User: The target is large ribosomal subunit protein bL21 from Planctomycetota.

Target sequence: MYAIIEDGGRQYKVEEGQQLAIDYRDVAKGEKIEFGKVLAISDDSGLRTGKPTVDGASVSAEVLGVQLDKKLTVQKLRRRKNSRRKTGHRQMNTMVKIEKIG

Starting minibinder: GLPEEYKSKAFQKAFDILADEVLEGRFEEYQTAYLLNFIIEKLAEAYKRNGGISPASIREVRALLRREMRRVRHQ

Backbone model:
Amino acid sequence: MYAIIEDGGRQYKVEEGQQLAIDYRDVAKGEKIEFGKVLAISDDSGLRTGKPTVDGASVSAEVLGVQLDKKLTVQKLRRRKNSRRKTGHRQMNTMVKIEKIG
Amino acid sequence: GLPEEYKSKAFQKAFDILADEVLEGRFEEYQTAYLLNFIIEKLAEAYKRNGGISPASIREVRALLRREMRRVRHQ
């Protein structure tokens, strides 16, 4: 069983117990968050979809912490001074564990 | 309740497969909701026409979905 949720302009397919990286939020480890924008739920009773969201549905999760590690480095074959400019960005993600769908 | 086809395991599996393609496309929220419901509509039409969902049904709807995704992306 799974749900499709919307958060921060992104959609995620999630299952209970799954760890998910979302855009950074200022929330502490151990806090609970709730995703109120549920676009679809597929479970044993069948498939439900919303227009655009499934009414009365939500997904709860527990905050695990913040992840600060993925830098994207654009490599170029050029060896000119300006083409050696390293482009990287630090991604700050909030890690959560999906607790309950529905 | 839900329409009878929505309770079909084959229908749910087909939706699962096709929804992954929509999510990989990284559409906006309203576009994603539209495309998920587009999948549902086309699968329901195939279900009623054939009395179920087969691999051929999935291929048919996938082709329709990919065409519709291109249209949505170019709006």
């Amino acid at each position: 069983m799974y749900a499709i949720i919307e958060d921060g302009g992104r959609q995620y397919k999630v299952e209970e117990g799954q760890q998910l990286a979302i855009d950074y939020r200022d929330v502490a480890k151990g806090e609970k968050i709730e995703f109120g924008k549920v676009l679809a739920i597929s479970d044993d009773s069948g498939l439900r979809t919303g227009k655009p969201t499934v009414d009365g549905a939500s997904v709860s999760a527990e905050v695990l912490g913040v992840q600060l590690d993925k830098k994207l480095t654009v490599q170029k074959l050029r060896r000119r001074k300006n083409s050696r400019r390293k482009t990287g960005h630090r991604q700050m993600n909030t890690m959560v564990k999906i607790e309950k769908i529905g | 309740g839900l329409p009878e086809e929505y309770k079909s395991k084959a229908f749910q599996k087909a939706f699962d497969i096709l929804a992954d393609e929509v999510l990989e496309g990284r559409f906006e929220e309203y576009q994603t909701a539209y495309l998920l419901n587009f999948i549902i509509e086309k699968l329901a039409e195939a279900y009623k026409r054939n009395g179920g969902i087969s691999p051929a049904s999935i291929r048919e709807v996938r082709a329709l979905l990919r065409r519709e995704m291109r249209r949505v992306r170019h709006q």

All structures and binding outcomes here are computed predictions, untested by experiment.

Evaluate how Q12->L with D16->G affects this binder.

Model: This design probably matches the starting one. Both mutations sit in the first helix. Leucine gives up glutamine's hydrogen bonds to target S42, D43 and G46, but gains contact with target L47 and a backbone hydrogen bond to target Y2. Glycine loses the salt bridge to target K13 and most contact with target Y2. The gains and losses may cancel. The starting binder remains the parent sequence, on which the next mutation is made.

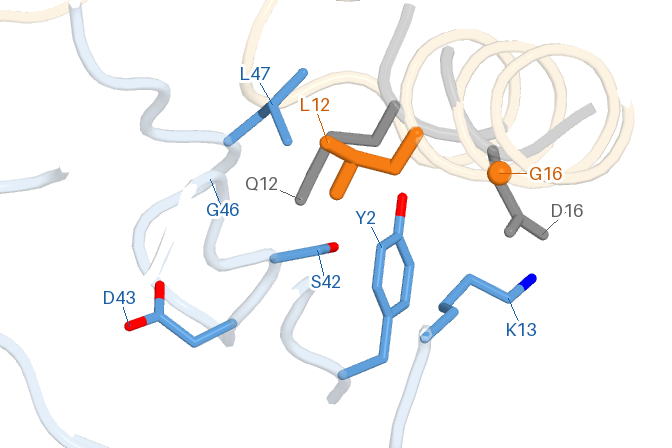
Q12->L and D16->G near target Y2, K13, S42 and L47, with old side chains gray, new ones orange and target residues blue. Each close-up shows one of several predicted models, with close polar atoms joined by dashes; the text counts only contacts that most of the models share.

User: Does D16->S weaken or strengthen binding?

Model: It strengthens predicted binding greatly. Serine still rests against target Y2, replaces the salt bridge to target K13 with a hydrogen bond, and adds backbone hydrogen bonds to both. Binder Q12 and F15 now reach target Y2, and binder L23 reaches target K13, although Q12 loses its bonds to the target backbone. A small polar residue may let the helix settle closer. D16->S joins the parent sequence.

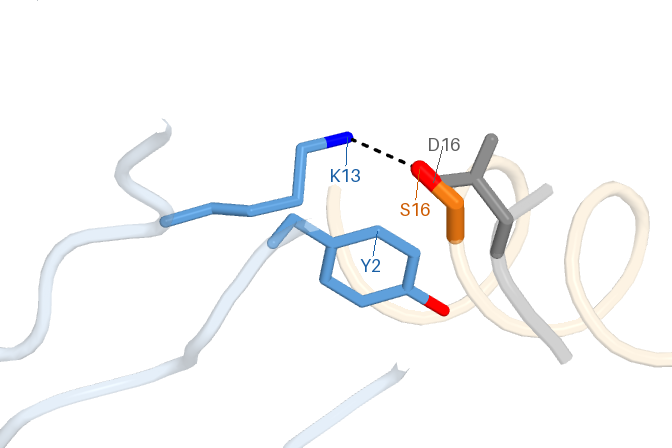
D16->S beside target Y2 and K13.

User: Determine whether binding rises after A33->L.

Model: No, it is predicted to fall. In the second helix, alanine touches target P52. Leucine also reaches target L39, but binder T32 loses that same partner, and binder F15 loses target A40 and T49. The extra bulk probably shifts the binder, so alanine stays.

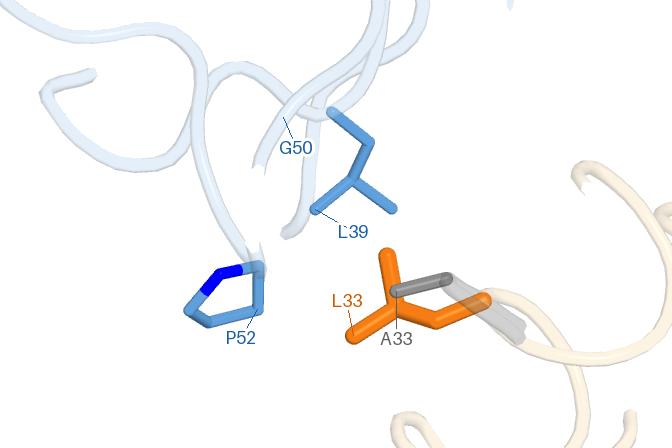
A33->L with target L39, G50 and P52.

User: Is Q12->K with A63->I something I'd regret ordering?

Model: No, the pair improves predicted binding. Lysine keeps the contacts with target Y2 and G46, and trades a hydrogen bond to target S42 for one to the backbone of target D43. Position 63, in the third helix, has no lasting target contact before or after. Binder L36 loses contact with target L39. These changes don't show which mutation helps, and both enter the parent sequence.

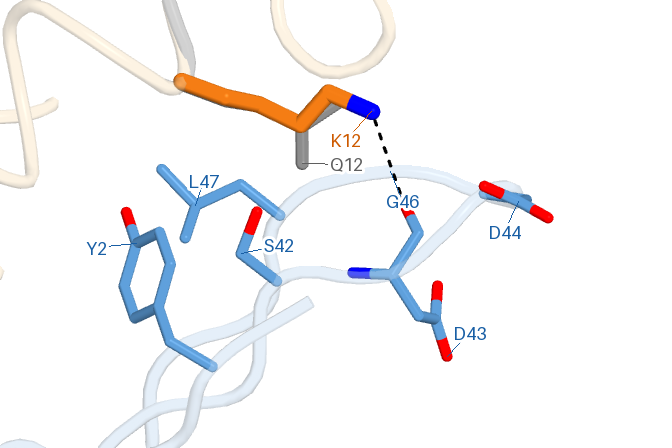
Q12->K near target Y2, S42, D43 and G46.

User: How does L36->I compare with the parent sequence?

Model: It probably underperforms. This second-helix leucine lies against target I4, whereas isoleucine meets target L39 instead. Other contacts rearrange too: binder L23 leaves target I4, and binder F15 gains it while losing target T49. Side-chain shape seems to matter here even at equal size, and leucine is retained.

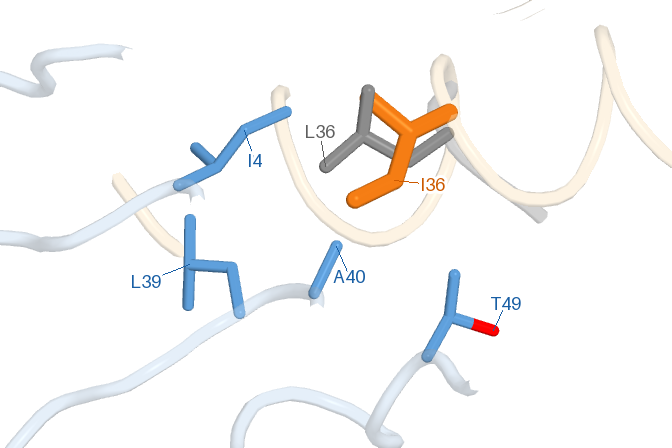
L36->I among target I4, L39, A40 and T49.

User: Does K12->M with F15->Y weaken or strengthen binding?

Model: It weakens predicted binding sharply. Methionine loses the hydrogen bonds to target Y2 and D43. Tyrosine, a turn along the first helix, keeps target A40 and L47 but exchanges target Y2 and T49 for I4. Backbone hydrogen bonds from binder S16 to target K13 and binder F27 to target Q11 also disappear. The added hydroxyl may fit this largely nonpolar patch poorly, though the two effects aren't separated. Neither mutation is kept.

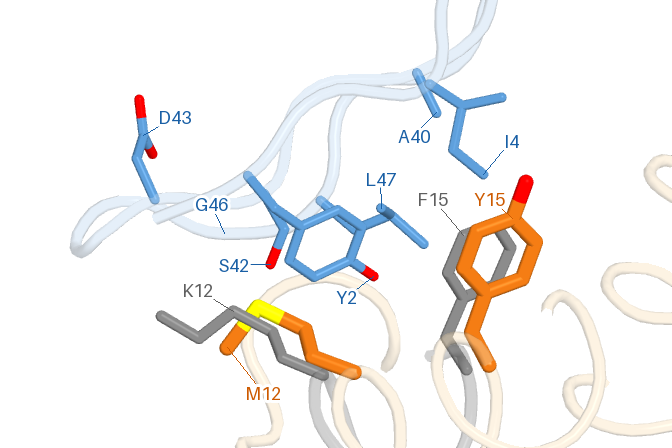
K12->M and F15->Y with target Y2, I4, A40, D43 and L47.

User: Does binding rise after K7->L with N37->Y?

Model: No, modelled binding falls. Leucine, in the binder's opening loop, makes firmer contact with target S45. In the second helix, however, asparagine's hydrogen bonds to target T49 and the backbone of target G50 vanish, and tyrosine only grazes T49. That loss is a plausible cause, although neither mutation is tested alone. Both are dropped.

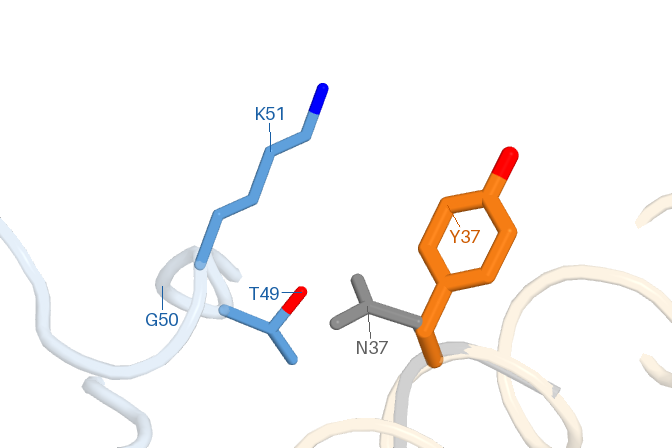
N37->Y beside target T49, G50 and K51.

User: Would I regret ordering I40->K?

Model: No, binding is expected to improve. Like isoleucine, this second-helix lysine lies against target L47 and T49, and it adds a hydrogen bond to T49. Binder S16 also gains backbone hydrogen bonding to target Y2. Lysine's long hydrocarbon stem can preserve nonpolar contact, and it may fit more easily than a side chain that branches next to the backbone. The parent sequence takes on I40->K.

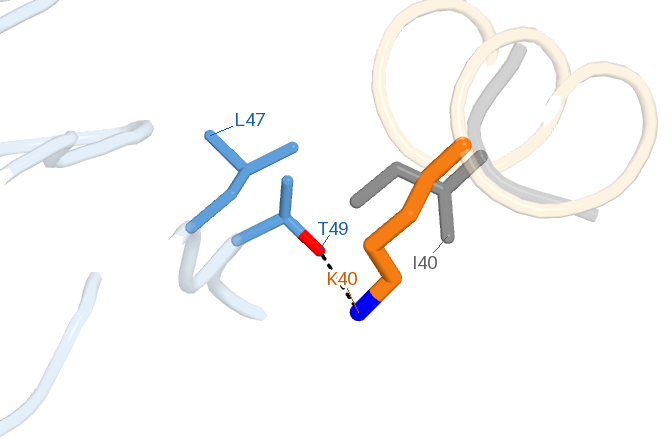
I40->K against target L47 and T49.

User: Evaluate L2->P against the parent sequence.

Model: It probably performs about the same. Leucine in the opening loop touches target G46 and R48, while proline makes no persistent target contact. Those contacts therefore seem dispensable, but with no gain, leucine stays.

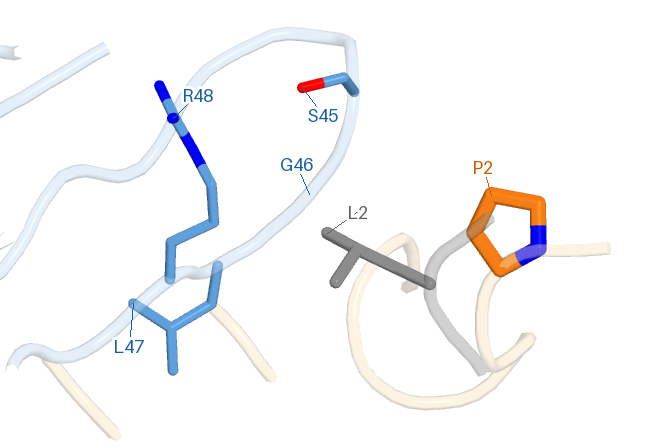
L2->P near target G46, L47 and R48.

User: Does K40->L weaken or strengthen binding?

Model: Neither; predicted binding is steady. Leucine keeps the contacts with target L47 and T49 without the hydrogen bond. That bond is thus unlikely to explain lysine's advantage over isoleucine, and shape is the likelier reason. The parent sequence keeps K40.

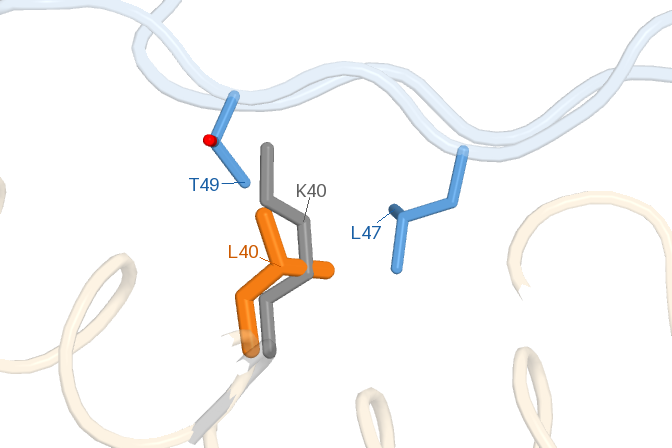
K40->L against target L47 and T49.

User: Determine whether binding rises after K12->V.

Model: No, it stays flat in the prediction. Valine loses the hydrogen bond to target D43 and the contact with target G46. It keeps the backbone bond to target Y2 and now nestles against that residue, which may compensate. The mutation isn't carried forward.

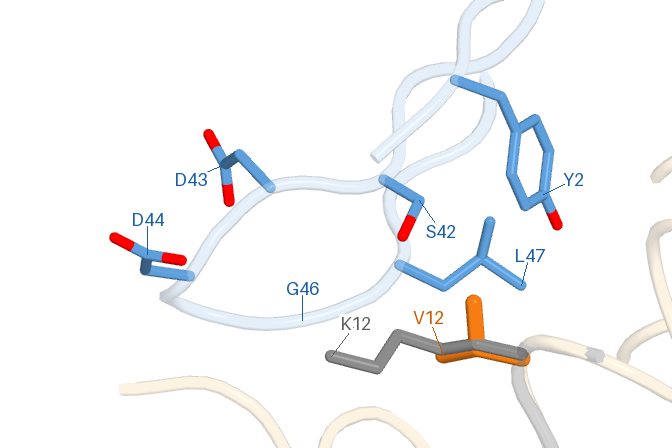
K12->V with target Y2, D43 and G46.

User: Is E28->L something I'd regret, binding-wise?

Model: Not really; computed binding is unchanged. Position 28 lies in the loop between the first two helices, where glutamate and leucine both only brush target Q11. Removing the charge seems to matter little, and E28 stays.

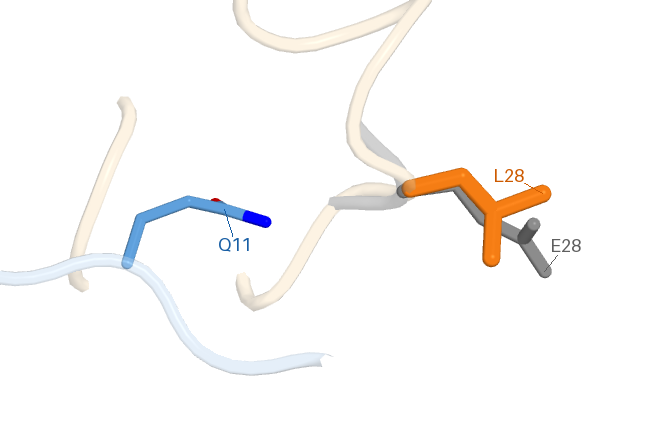
E28->L near target Q11.

User: Evaluate how L2->Y affects the binder.

Model: It probably matches the parent sequence. The new tyrosine retains leucine's contacts with target G46 and R48 and adds a hydrogen bond to the backbone of target L47. An extra bond so near the chain's end apparently adds little, so the mutation is left out.

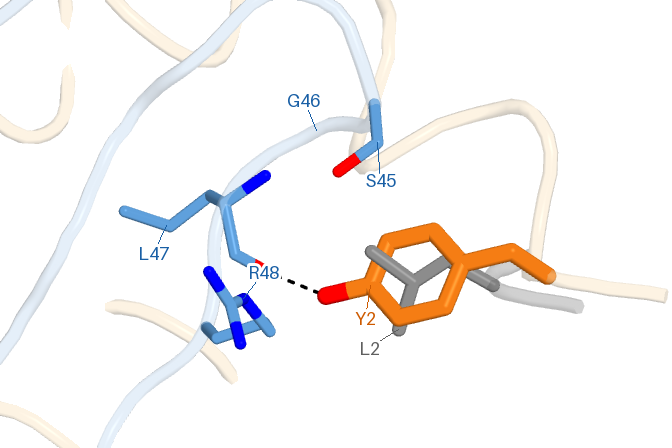
L2->Y beside target G46, L47 and R48.

User: Does the reversal K12->Q weaken or strengthen binding?

Model: Neither; it is predicted to hold steady. Glutamine recovers its hydrogen bond to target S42 and gives up the one to target D43. Lysine therefore seems unnecessary in this background. That hints at a role for A63->I in the earlier paired gain, though no target contact explains it. K12 remains.

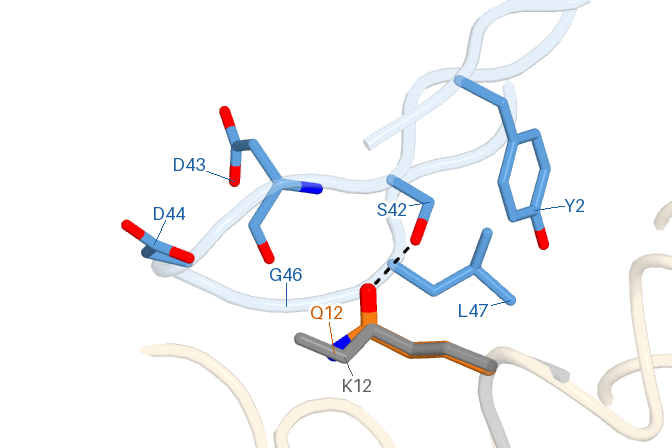
K12->Q with target Y2, S42, D43 and G46.

User: Determine whether binding rises after Y6->R with F15->W.

Model: No, it is expected to fall. Arginine preserves the opening loop's backbone-to-backbone hydrogen bond with target L47. Tryptophan keeps all of phenylalanine's partners and adds target I4, but binder S16 loses backbone bonds to target Y2 and K13, and binder F11 leaves target L47. The larger ring may push the helix outward, though arginine could also contribute. Neither is adopted.

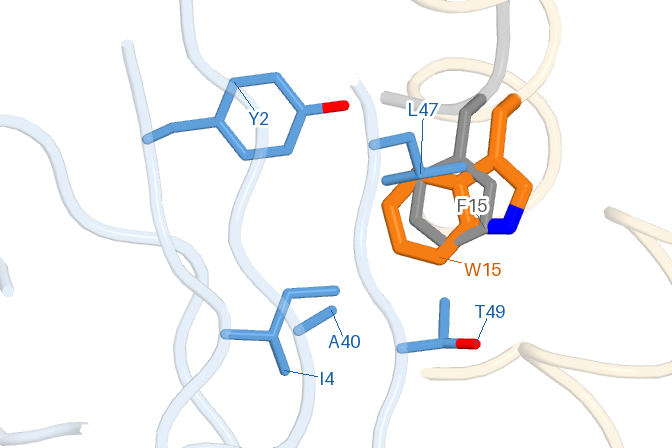
F15->W among target Y2, I4, A40, L47 and T49.

User: Would I regret ordering E28->W?

Model: Not really; predicted binding is about the same. Despite its size, tryptophan makes as little contact with target Q11 as glutamate does, suggesting that this loop position has little to grip. The parent sequence is unchanged.

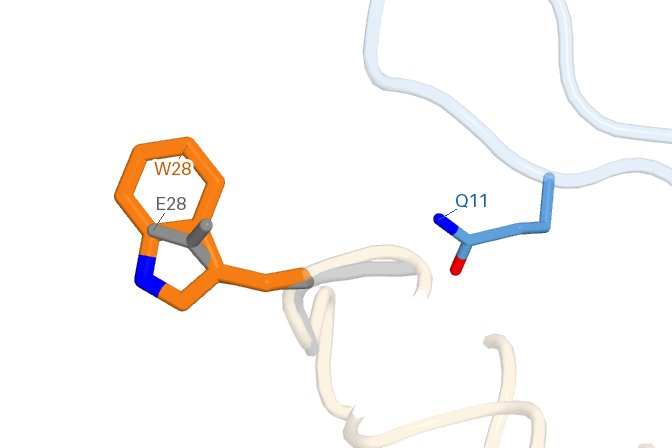
E28->W near target Q11.

User: Evaluate K12->Q with E29->A against the parent sequence.

Model: The two designs probably perform alike. Glutamine again bonds to target S42 in place of D43. Alanine, early in the second helix, still touches target E6 but loses target P52 and the salt bridge to target K37, while binder L23 loses target I4. Alanine also removes a negative charge close to target E6, so relief from repulsion may offset the losses. Neither mutation is kept.

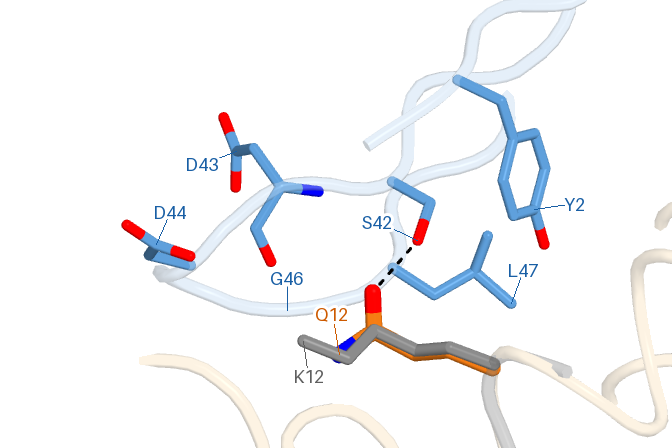
K12->Q near target Y2, S42, D43 and G46.

User: Does F11->L weaken or strengthen binding?

Model: Neither; modelled binding holds. Phenylalanine in the first helix leans on target L47, which leucine scarcely reaches. The contact may be expendable because binder F15 and K40 also cover that residue. F11 stays.

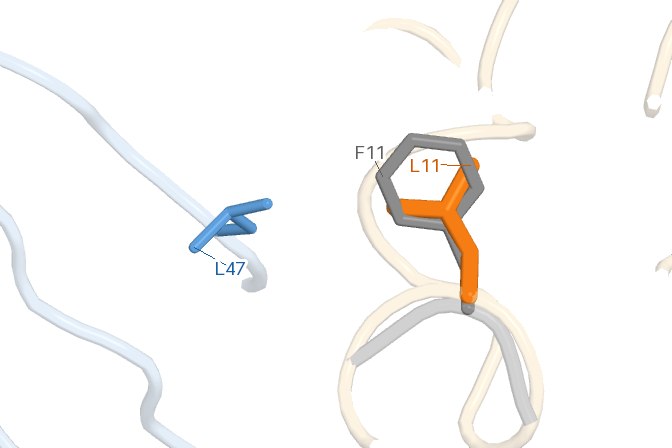
F11->L beside target L47.

User: Which design is best overall, and what does this target want from a binder?

Model: The best design carries Q12->K, D16->S, I40->K and A63->I. It is predicted to bind far better than the start, with a confidently modelled interface.

Final sequence: GLPEEYKSKAFKKAFSILADEVLEGRFEEYQTAYLLNFIKEKLAEAYKRNGGISPASIREVRILLRREMRRVRHQ

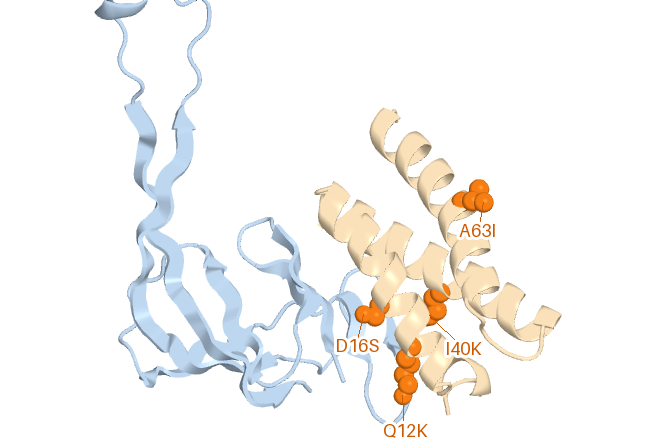
The whole final complex, with the target pale blue, the binder pale orange and side chains that differ from the start as orange spheres.

In the binder's first helix, the predictions most clearly favor a small polar serine at 16, hydrogen bonded to target Y2 and K13. They also favor keeping phenylalanine at 15 against target Y2, A40, L47 and T49. Designs with larger rings there fare worse, although each carries a second mutation.

In the second helix, they favor alanine at 33 against target P52, leucine at 36 against target I4, probably asparagine at 37 bonding to target T49 and G50, and lysine or leucine at 40 over target L47 and T49. Binder D20, L23, F27 and T32 also contact the target, but their preferences are untested. Binder positions 2, 11, 12, 28 and 29 appear more tolerant.

The predictions argue against extra bulk at binder positions 15, 33 and 37, and against isoleucine at 36 or 40. A mutation that gains a contact can still lower predicted binding when its neighbors lose theirs.